The target is the YcgL domain-containing protein CVV10_02780 from Gammaproteobacteria.

Target sequence: MDDKRLLCTVYRSPKREGMYLYVRKDADLGELPEGLRKVFGAPALAMNLLLHAGRPLARVPVETVMTAIREQGFYLQMPPAESEPPLPLARNPDDA

Starting nanobody, numbered sequentially along the chain: QVQLVETGGGLVQAGGSLRLSCVASGGTDSIYSVGWFRQAPGKERDFVAGIILAVDVTYYQDSVKGRFTISRDNAKNTVYLQMNSLKPEDTAVYYCKARVYIDRRRGLDAEVWGRGTLVTVSS

Here is the predicted structure of the unmutated complex.
Amino acid sequence: MDDKRLLCTVYRSPKREGMYLYVRKDADLGELPEGLRKVFGAPALAMNLLLHAGRPLARVPVETVMTAIREQGFYLQMPPAESEPPLPLARNPDDA
Amino acid sequence: QVQLVETGGGLVQAGGSLRLSCVASGGTDSIYSVGWFRQAPGKERDFVAGIILAVDVTYYQDSVKGRFTISRDNAKNTVYLQMNSLKPEDTAVYYCKARVYIDRRRGLDAEVWGRGTLVTVSS
Repeated sequence: MDDKRLLCTVYRSPKREGMYLYVRKDADLGELPEGLRKVFGAPALAMNLLLHAGRPLARVPVETVMTAIREQGFYLQMPPAESEPPLPLARNPDDA
Repeated sequence: QVQLVETGGGLVQAGGSLRLSCVASGGTDSIYSVGWFRQAPGKERDFVAGIILAVDVTYYQDSVKGRFTISRDNAKNTVYLQMNSLKPEDTAVYYCKARVYIDRRRGLDAEVWGRGTLVTVSS
């Protein structure tokens, strides 16, 4: 019955301020995609966190994070609005 | 609001190739990552491949590495999955999923799913 709860570890990126990586507490970080590890840098421990429906997250539904960890092995939280637009071909500078 | 439509599924013999398309419409500037997932009959949905558009990172389930390639064409608001050397175990409904910003200033996001496209690989 633990599919309603997920103990995760949150890491912060030394290369990209505001970028956080959520994984299962016992995850082997060496198994993360190589491109992700390169962009993220050496993970710096931020906290351990028990995820469940009774603990809302500020920026995303908690169920979204839990599903991503179960399906992909991680959830990547992107920095807020000061970052480059997600679809760069048309380059939209209206973030500020 | 963002909508996703998958195309390109069909019947193919083992060893063959297919190219799936995930066409996005509505508010596409808010999309920052896209992933492909698949669900075989009677099985749970499994991750296949993903692209994080904001940092141009691609990543793959081990079982498809070297056979599948995810790519994008921003002018067409389309993400592709090129599937080569297909095996019968690749038979599934393939879904694309986008993560989108709801509020860029606060970092709020959501997920949007397509309706899926069937891929059948015969032996």

Every structure and binding outcome here was a computed prediction, not a measurement.

## Design 1: G107L, A110I

The CDR3 edits G107L and A110I were predicted to enhance affinity greatly over the starting nanobody, which had no reliable pose. The new L107 packed against target R59, Q77 and P80, while I110 made no lasting contact. Leucine offers a nonpolar surface that glycine lacks and restricts the backbone, which may have settled the loop, though neither edit was tested alone. This design became the incumbent.

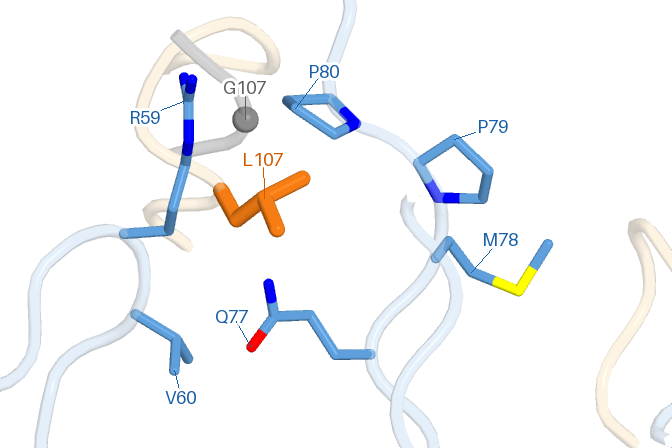
G107L beside target R59, Q77 and P80, with the old side chain gray, the new one orange and target residues blue. Here and below, any dashes link polar atoms that lie close in one sampled model; a bond that most other predictions lack is treated as absent in the text.

## Design 2: R104N, L108M

In this binder, R104N and L108M in CDR3 sharply reduced predicted binding. R104 had formed a backbone-to-backbone hydrogen bond with target A81, and L108 had rested on target P61, but the variant had no credible pose. Asparagine retains the same backbone groups, so the old contacts did not readily explain the loss. Both edits were dropped.

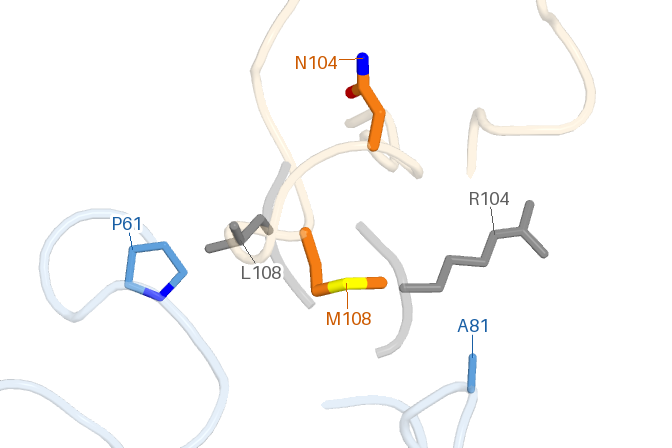
L108M and R104N laid onto the earlier pose, near target P61 and A81.

## Design 3: K97R, L108I

What K97R and L108I did, in the model, was leave binding about as it was. At the base of CDR3, arginine preserved lysine's salt bridge to target E71, as expected of another long, positive side chain. I108 lost leucine's steady contact with target P61, suggesting that this contact was dispensable here. The incumbent stayed.

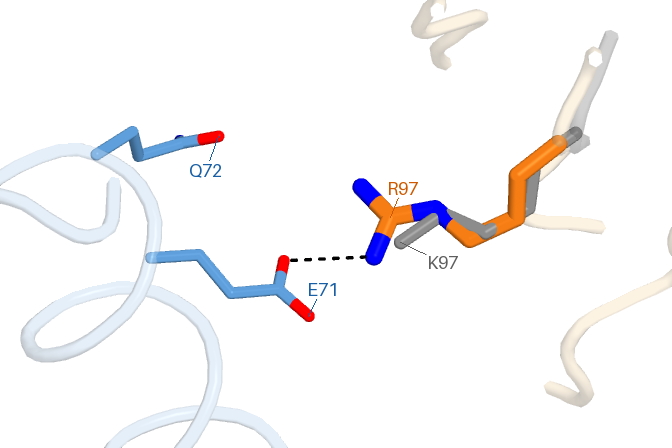
K97R beside target E71 and Q72.

## Design 4: R99S, L108F

The CDR3 pair R99S and L108F weakened predicted affinity severely. R99 had only grazed target T64, and L108 had packed on target P61, yet no dependable pose remained. A rigid aromatic ring may have fitted poorly at 108, or serine may have left a gap at 99. Neither edit was kept.

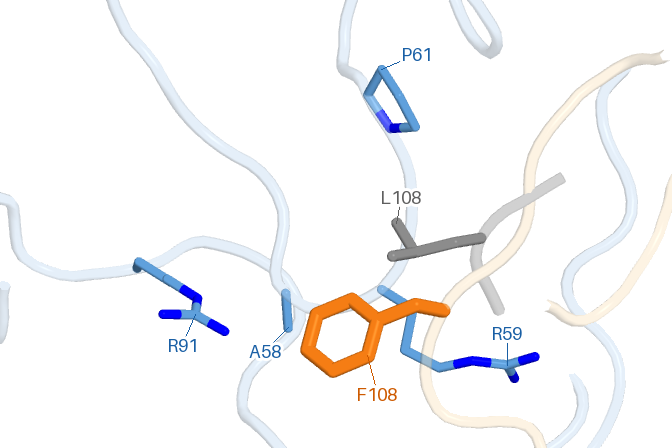
L108F with target A58, R59, P61 and R91.

## Design 5: I52Q, V57Y, R105Y

With I52Q and V57Y in CDR2 and R105Y in CDR3, binding was predicted to be looser than the incumbent's. I52 had packed on target F74 and L76, V57 on target G35 and L36, and R105 had hydrogen-bonded through its backbone to target R59.

The variant docked differently. Q52 and Y57 lay against target P86, Q52 bonded to the backbone of target L87, and Y105 met target R12, Y20 and A46. A polar amide and a bulky ring plausibly suited the original nonpolar patch less well than compact hydrocarbon side chains. The edits were discarded.

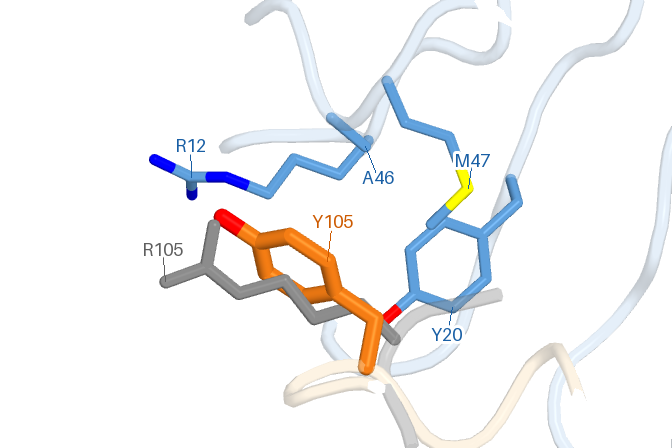
R105Y near target R12, Y20 and A46, with the old binder laid onto the new pose.

## Design 6: V34I, R99L, E111D

The design carrying V34I, R99L and E111D outperformed the incumbent in predicted binding. Position 34 in CDR1 had no steady target contact either way. In CDR3, L99 packed on target T64, which arginine had only brushed, and the shorter D111 no longer held a negative charge close to target E71. Better packing and less repulsion were both plausible contributors.

The pose also shifted. Binder Y32 gained packing on target Y75 and M78 and a hydrogen bond to the backbone of target L76. Meanwhile, R104 lost its bond to target A81, and L107 left target R59 and Q77 as packing partners. All three edits were carried forward.

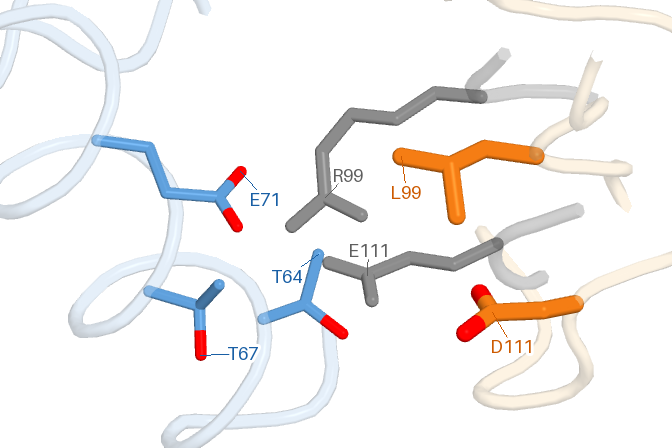
R99L and E111D near target T64, T67 and E71.

## Design 7: D29G, V55E

The D29G and V55E edits cut predicted affinity drastically, leaving no convincing pose. D29 in CDR1 had made no steady contact, whereas V55 in CDR2 had nestled against target V39 and M78. Burying a carboxylate between nonpolar side chains is costly, so V55E was the likelier cause, although glycine could also have loosened CDR1. The incumbent stood.

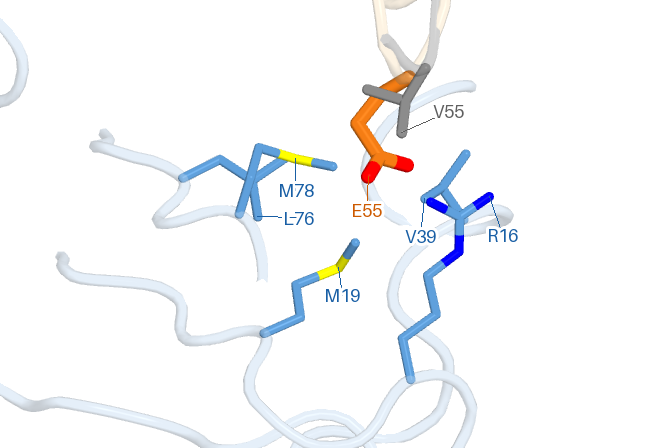
V55E laid onto the earlier pose, among target R16, M19, V39, L76 and M78.

## Design 8: I52V, L53D, A54Y

In CDR2, I52V, L53D and A54Y greatly reduced modelled binding, and the pose became uncertain. I52 had packed on target F74 and L76, L53 had no consistent partner, and A54 had just reached target M78. Trimming a contact residue while adding charge and bulk next door may have disrupted the loop's fit. None of the edits was retained.

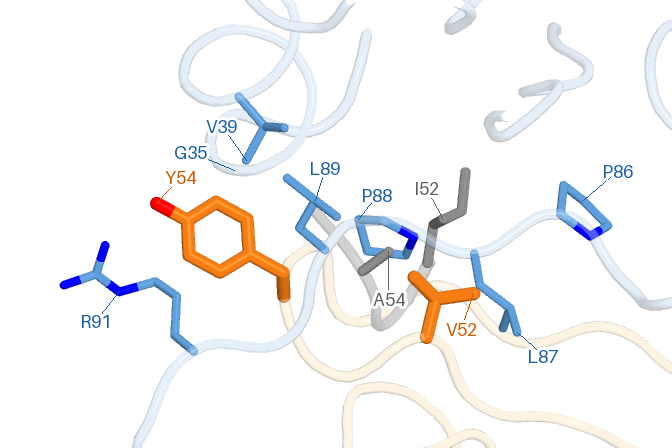
I52V and A54Y with target G35, V39, P86, L87, P88, L89 and R91.

## Design 9: L107Q, D109L

What L107Q and D109L did in CDR3 was boost predicted binding. L107 had packed on target V60 and Y75, with a backbone-to-backbone bond to target R59. In a shifted pose, Q107 packed on target R59 and V60 and hydrogen-bonded to the backbone of target M78.

D109 had touched target P61 and hydrogen-bonded to target T64, but it also sat near the like-charged target E63. L109 packed on target Y75 instead. Exchanging repulsion for nonpolar contact may have outweighed the lost bond to T64. This design became the incumbent.

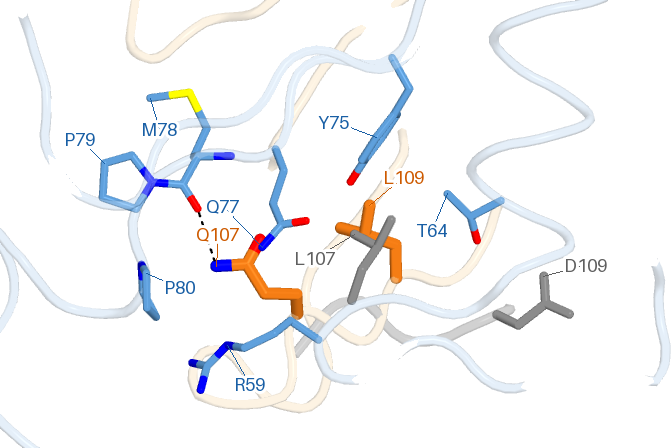
L107Q and D109L near target R59, T64, Y75 and M78.

## Design 10: V57I, R106W

The V57I and R106W pair weakened predicted affinity. In CDR2, I57 kept valine's contacts with target G35 and L36 and added target P33 and V39. In CDR3, W106 only skimmed target A58, R59 and V60, much as arginine had skimmed the last two. The contacts did not explain the decline, though a large hydrophobic ring left mostly unpacked could have been a liability. Both edits were dropped.

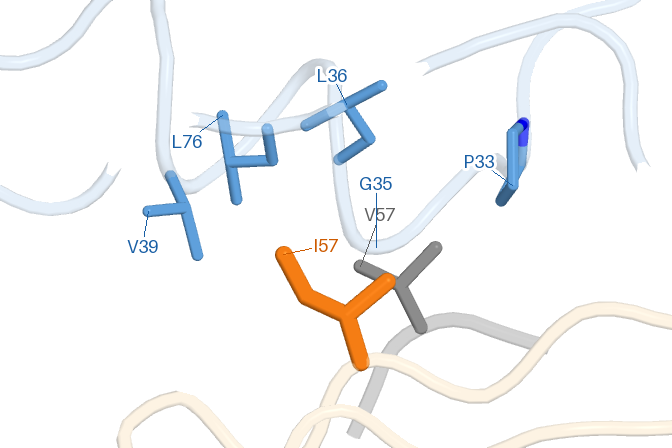
V57I among target P33, G35, L36, V39 and L76.

## Design 11: T58Y, R106L

With T58Y in CDR2 and R106L in CDR3, predicted binding was far looser than the incumbent's. Position 58 only grazed target P33 before and after, and L106 brushed target R59 while losing arginine's faint contact with target V60. The pose shifted, but these marginal contacts did not account for so large a loss. The incumbent was kept.

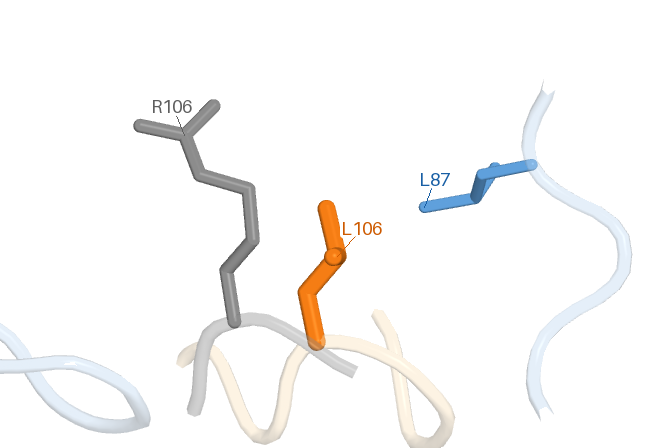
R106L near target L87.

## Design 12: V55S, Y59F

Against the CDR2 edits V55S and Y59F, the incumbent remained much the better predicted binder. V55 had packed on target V39 and M78, and binder Y59 on target P33, Q72 and F74. The variant had no trustworthy pose. Phenylalanine keeps the ring, whereas serine gives up valine's nonpolar surface. As in design 7, polarity at 55 was the likelier problem, though the missing tyrosine hydroxyl could also have mattered.

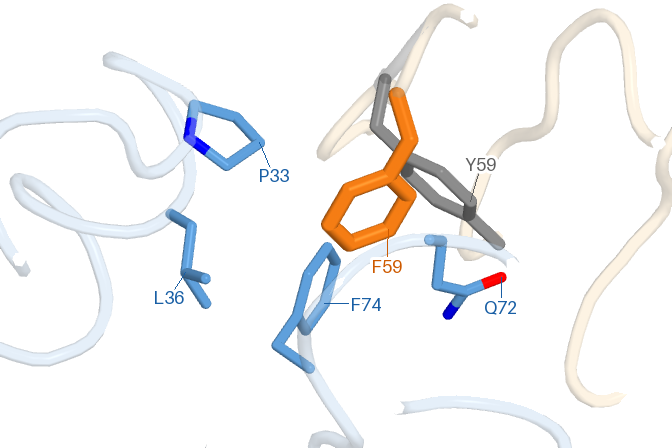
Y59F laid onto the earlier pose, beside target P33, L36, Q72 and F74.

## Design 13: A54V, R105V

The A54V and R105V edits were predicted to reduce affinity sharply. In CDR2, V54 packed on target M78 and E84, where alanine had scarcely reached M78. In CDR3, V105 kept a glancing contact with target R59 but lost one with target L87. Binder Y59 even gained a hydrogen bond to target Q72, so the contacts left the result unexplained. Neither edit was kept.

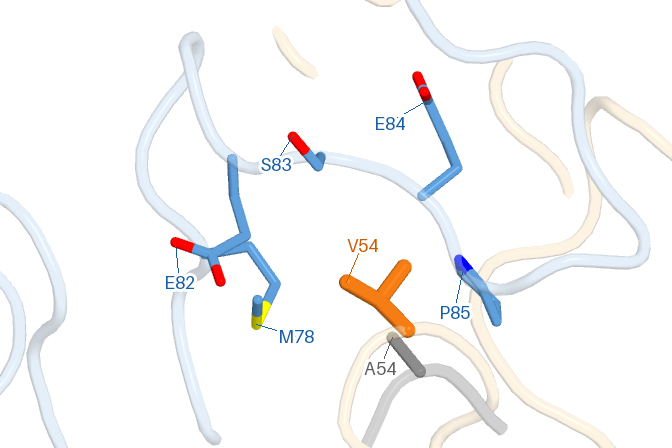
A54V beside target M78, E82, S83, E84 and P85.

## Design 14: Q107S, L109M

In this binder, Q107S and L109M in CDR3 boosted predicted binding. S107 still packed on target V60, but it hydrogen-bonded to the backbone of target R59, whereas glutamine had bonded to that of M78. M109 retained leucine's packing on target Y75. A short polar side chain loses less freedom on forming a bond, and flexible methionine can settle against an aromatic ring, so either edit may have helped. Both entered the incumbent.

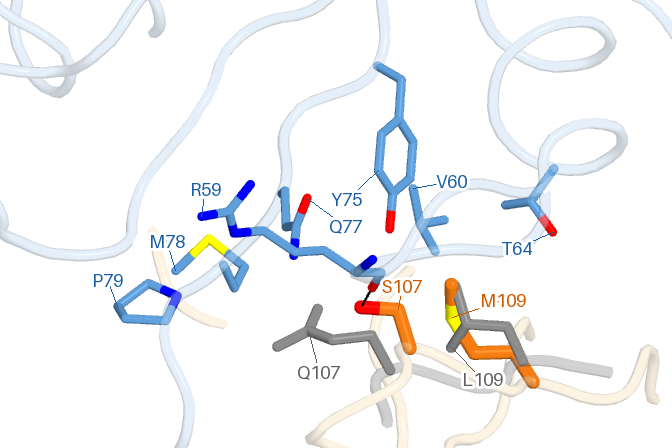
Q107S and L109M near target R59, V60, Y75 and M78.

## Design 15: V57I, S107N

Together, V57I and S107N left predicted binding essentially unchanged. I57 again spread across target P33, G35, L36 and V39, where valine had touched only L36. N107 matched serine's bond to the target R59 backbone and its packing on target V60. Small polar residues thus seemed interchangeable at 107, and extra contact at 57 brought no evident gain. The incumbent stayed.

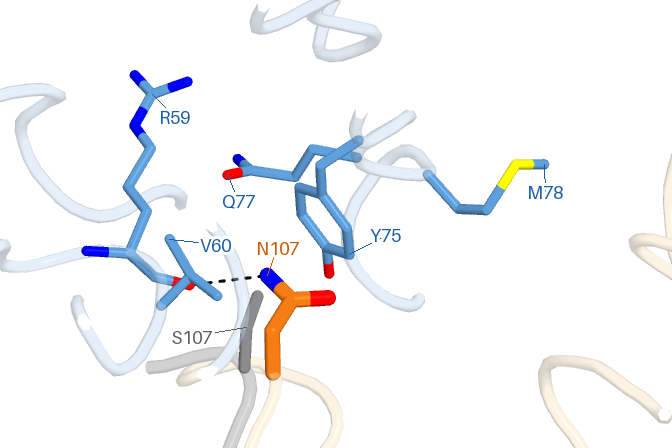
S107N near target R59, V60, Y75, Q77 and M78.

## Design 16: Y32L, L108M

The pairing of Y32L in CDR1 with L108M in CDR3 greatly weakened predicted affinity and left no reliable pose. Y32 had packed on target Y75 and M78 and bonded to the target L76 backbone, while L108 had rested on target P61. Leucine lacks tyrosine's ring and hydroxyl, but L108M had also accompanied a lost pose in design 2, so either edit could have been responsible. Both were dropped.

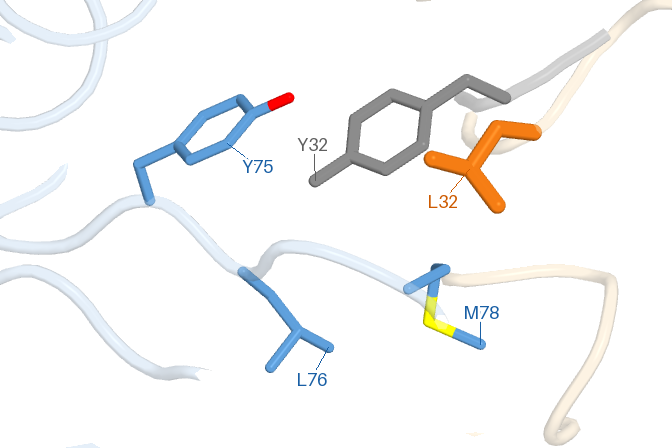
Y32L beside target Y75, L76 and M78.

## Design 17: R105D, D111E

With R105D and D111E in CDR3, modelled binding was far looser than the incumbent's. D105 made a backbone hydrogen bond to target R59, which arginine had only brushed, and position 111 remained without steady contact. As the pose shifted, S107 gained packing on target R59 but lost its bond to that residue's backbone and its contact with target V60. Disturbing this anchor may have explained the loss. The edits were not kept.

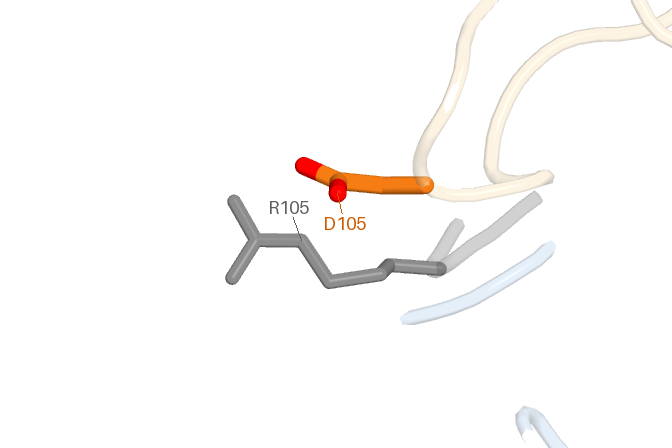
R105D with the old binder laid onto the new pose, with no target residue close enough to draw.

## What the target asked of a binder

Design 14 was the best overall, with a confidently modelled interface and far better predicted binding than the start. It carried V34I, R99L, G107S, D109M, A110I and E111D.

Final sequence: QVQLVETGGGLVQAGGSLRLSCVASGGTDSIYSIGWFRQAPGKERDFVAGIILAVDVTYYQDSVKGRFTISRDNAKNTVYLQMNSLKPEDTAVYYCKALVYIDRRRSLMIDVWGRGTLVTVSS

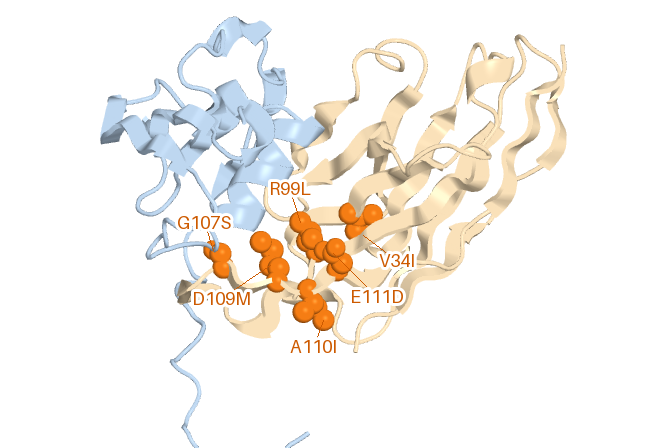
The final complex, with the target pale blue, the binder pale orange and side chains that differ from the start as orange spheres.

The predictions favored compact nonpolar side chains in CDR2: I52 on target F74 and L76, V55 on target V39 and M78, and V57 on target L36. Binder aromatics extended this surface, with Y59 on target Q72 and F74, framework F37 and F47 against target E71, and Y32 packing on target Y75 and M78 while bonding to the L76 backbone.

In CDR3, they favored serine or asparagine at 107 to bond with the target R59 backbone, leucine or isoleucine at 108 near target P61, and a nonpolar residue at 109 on target Y75.

They argued against polar residues at 52 and 55, more bulk at 54, methionine or phenylalanine at 108, and acidic side chains close to target E63 or E71. Every design replacing binder R105 or R106 also fared worse, despite those residues' sparse contacts. Because edits always came in groups, these preferences remained inferences.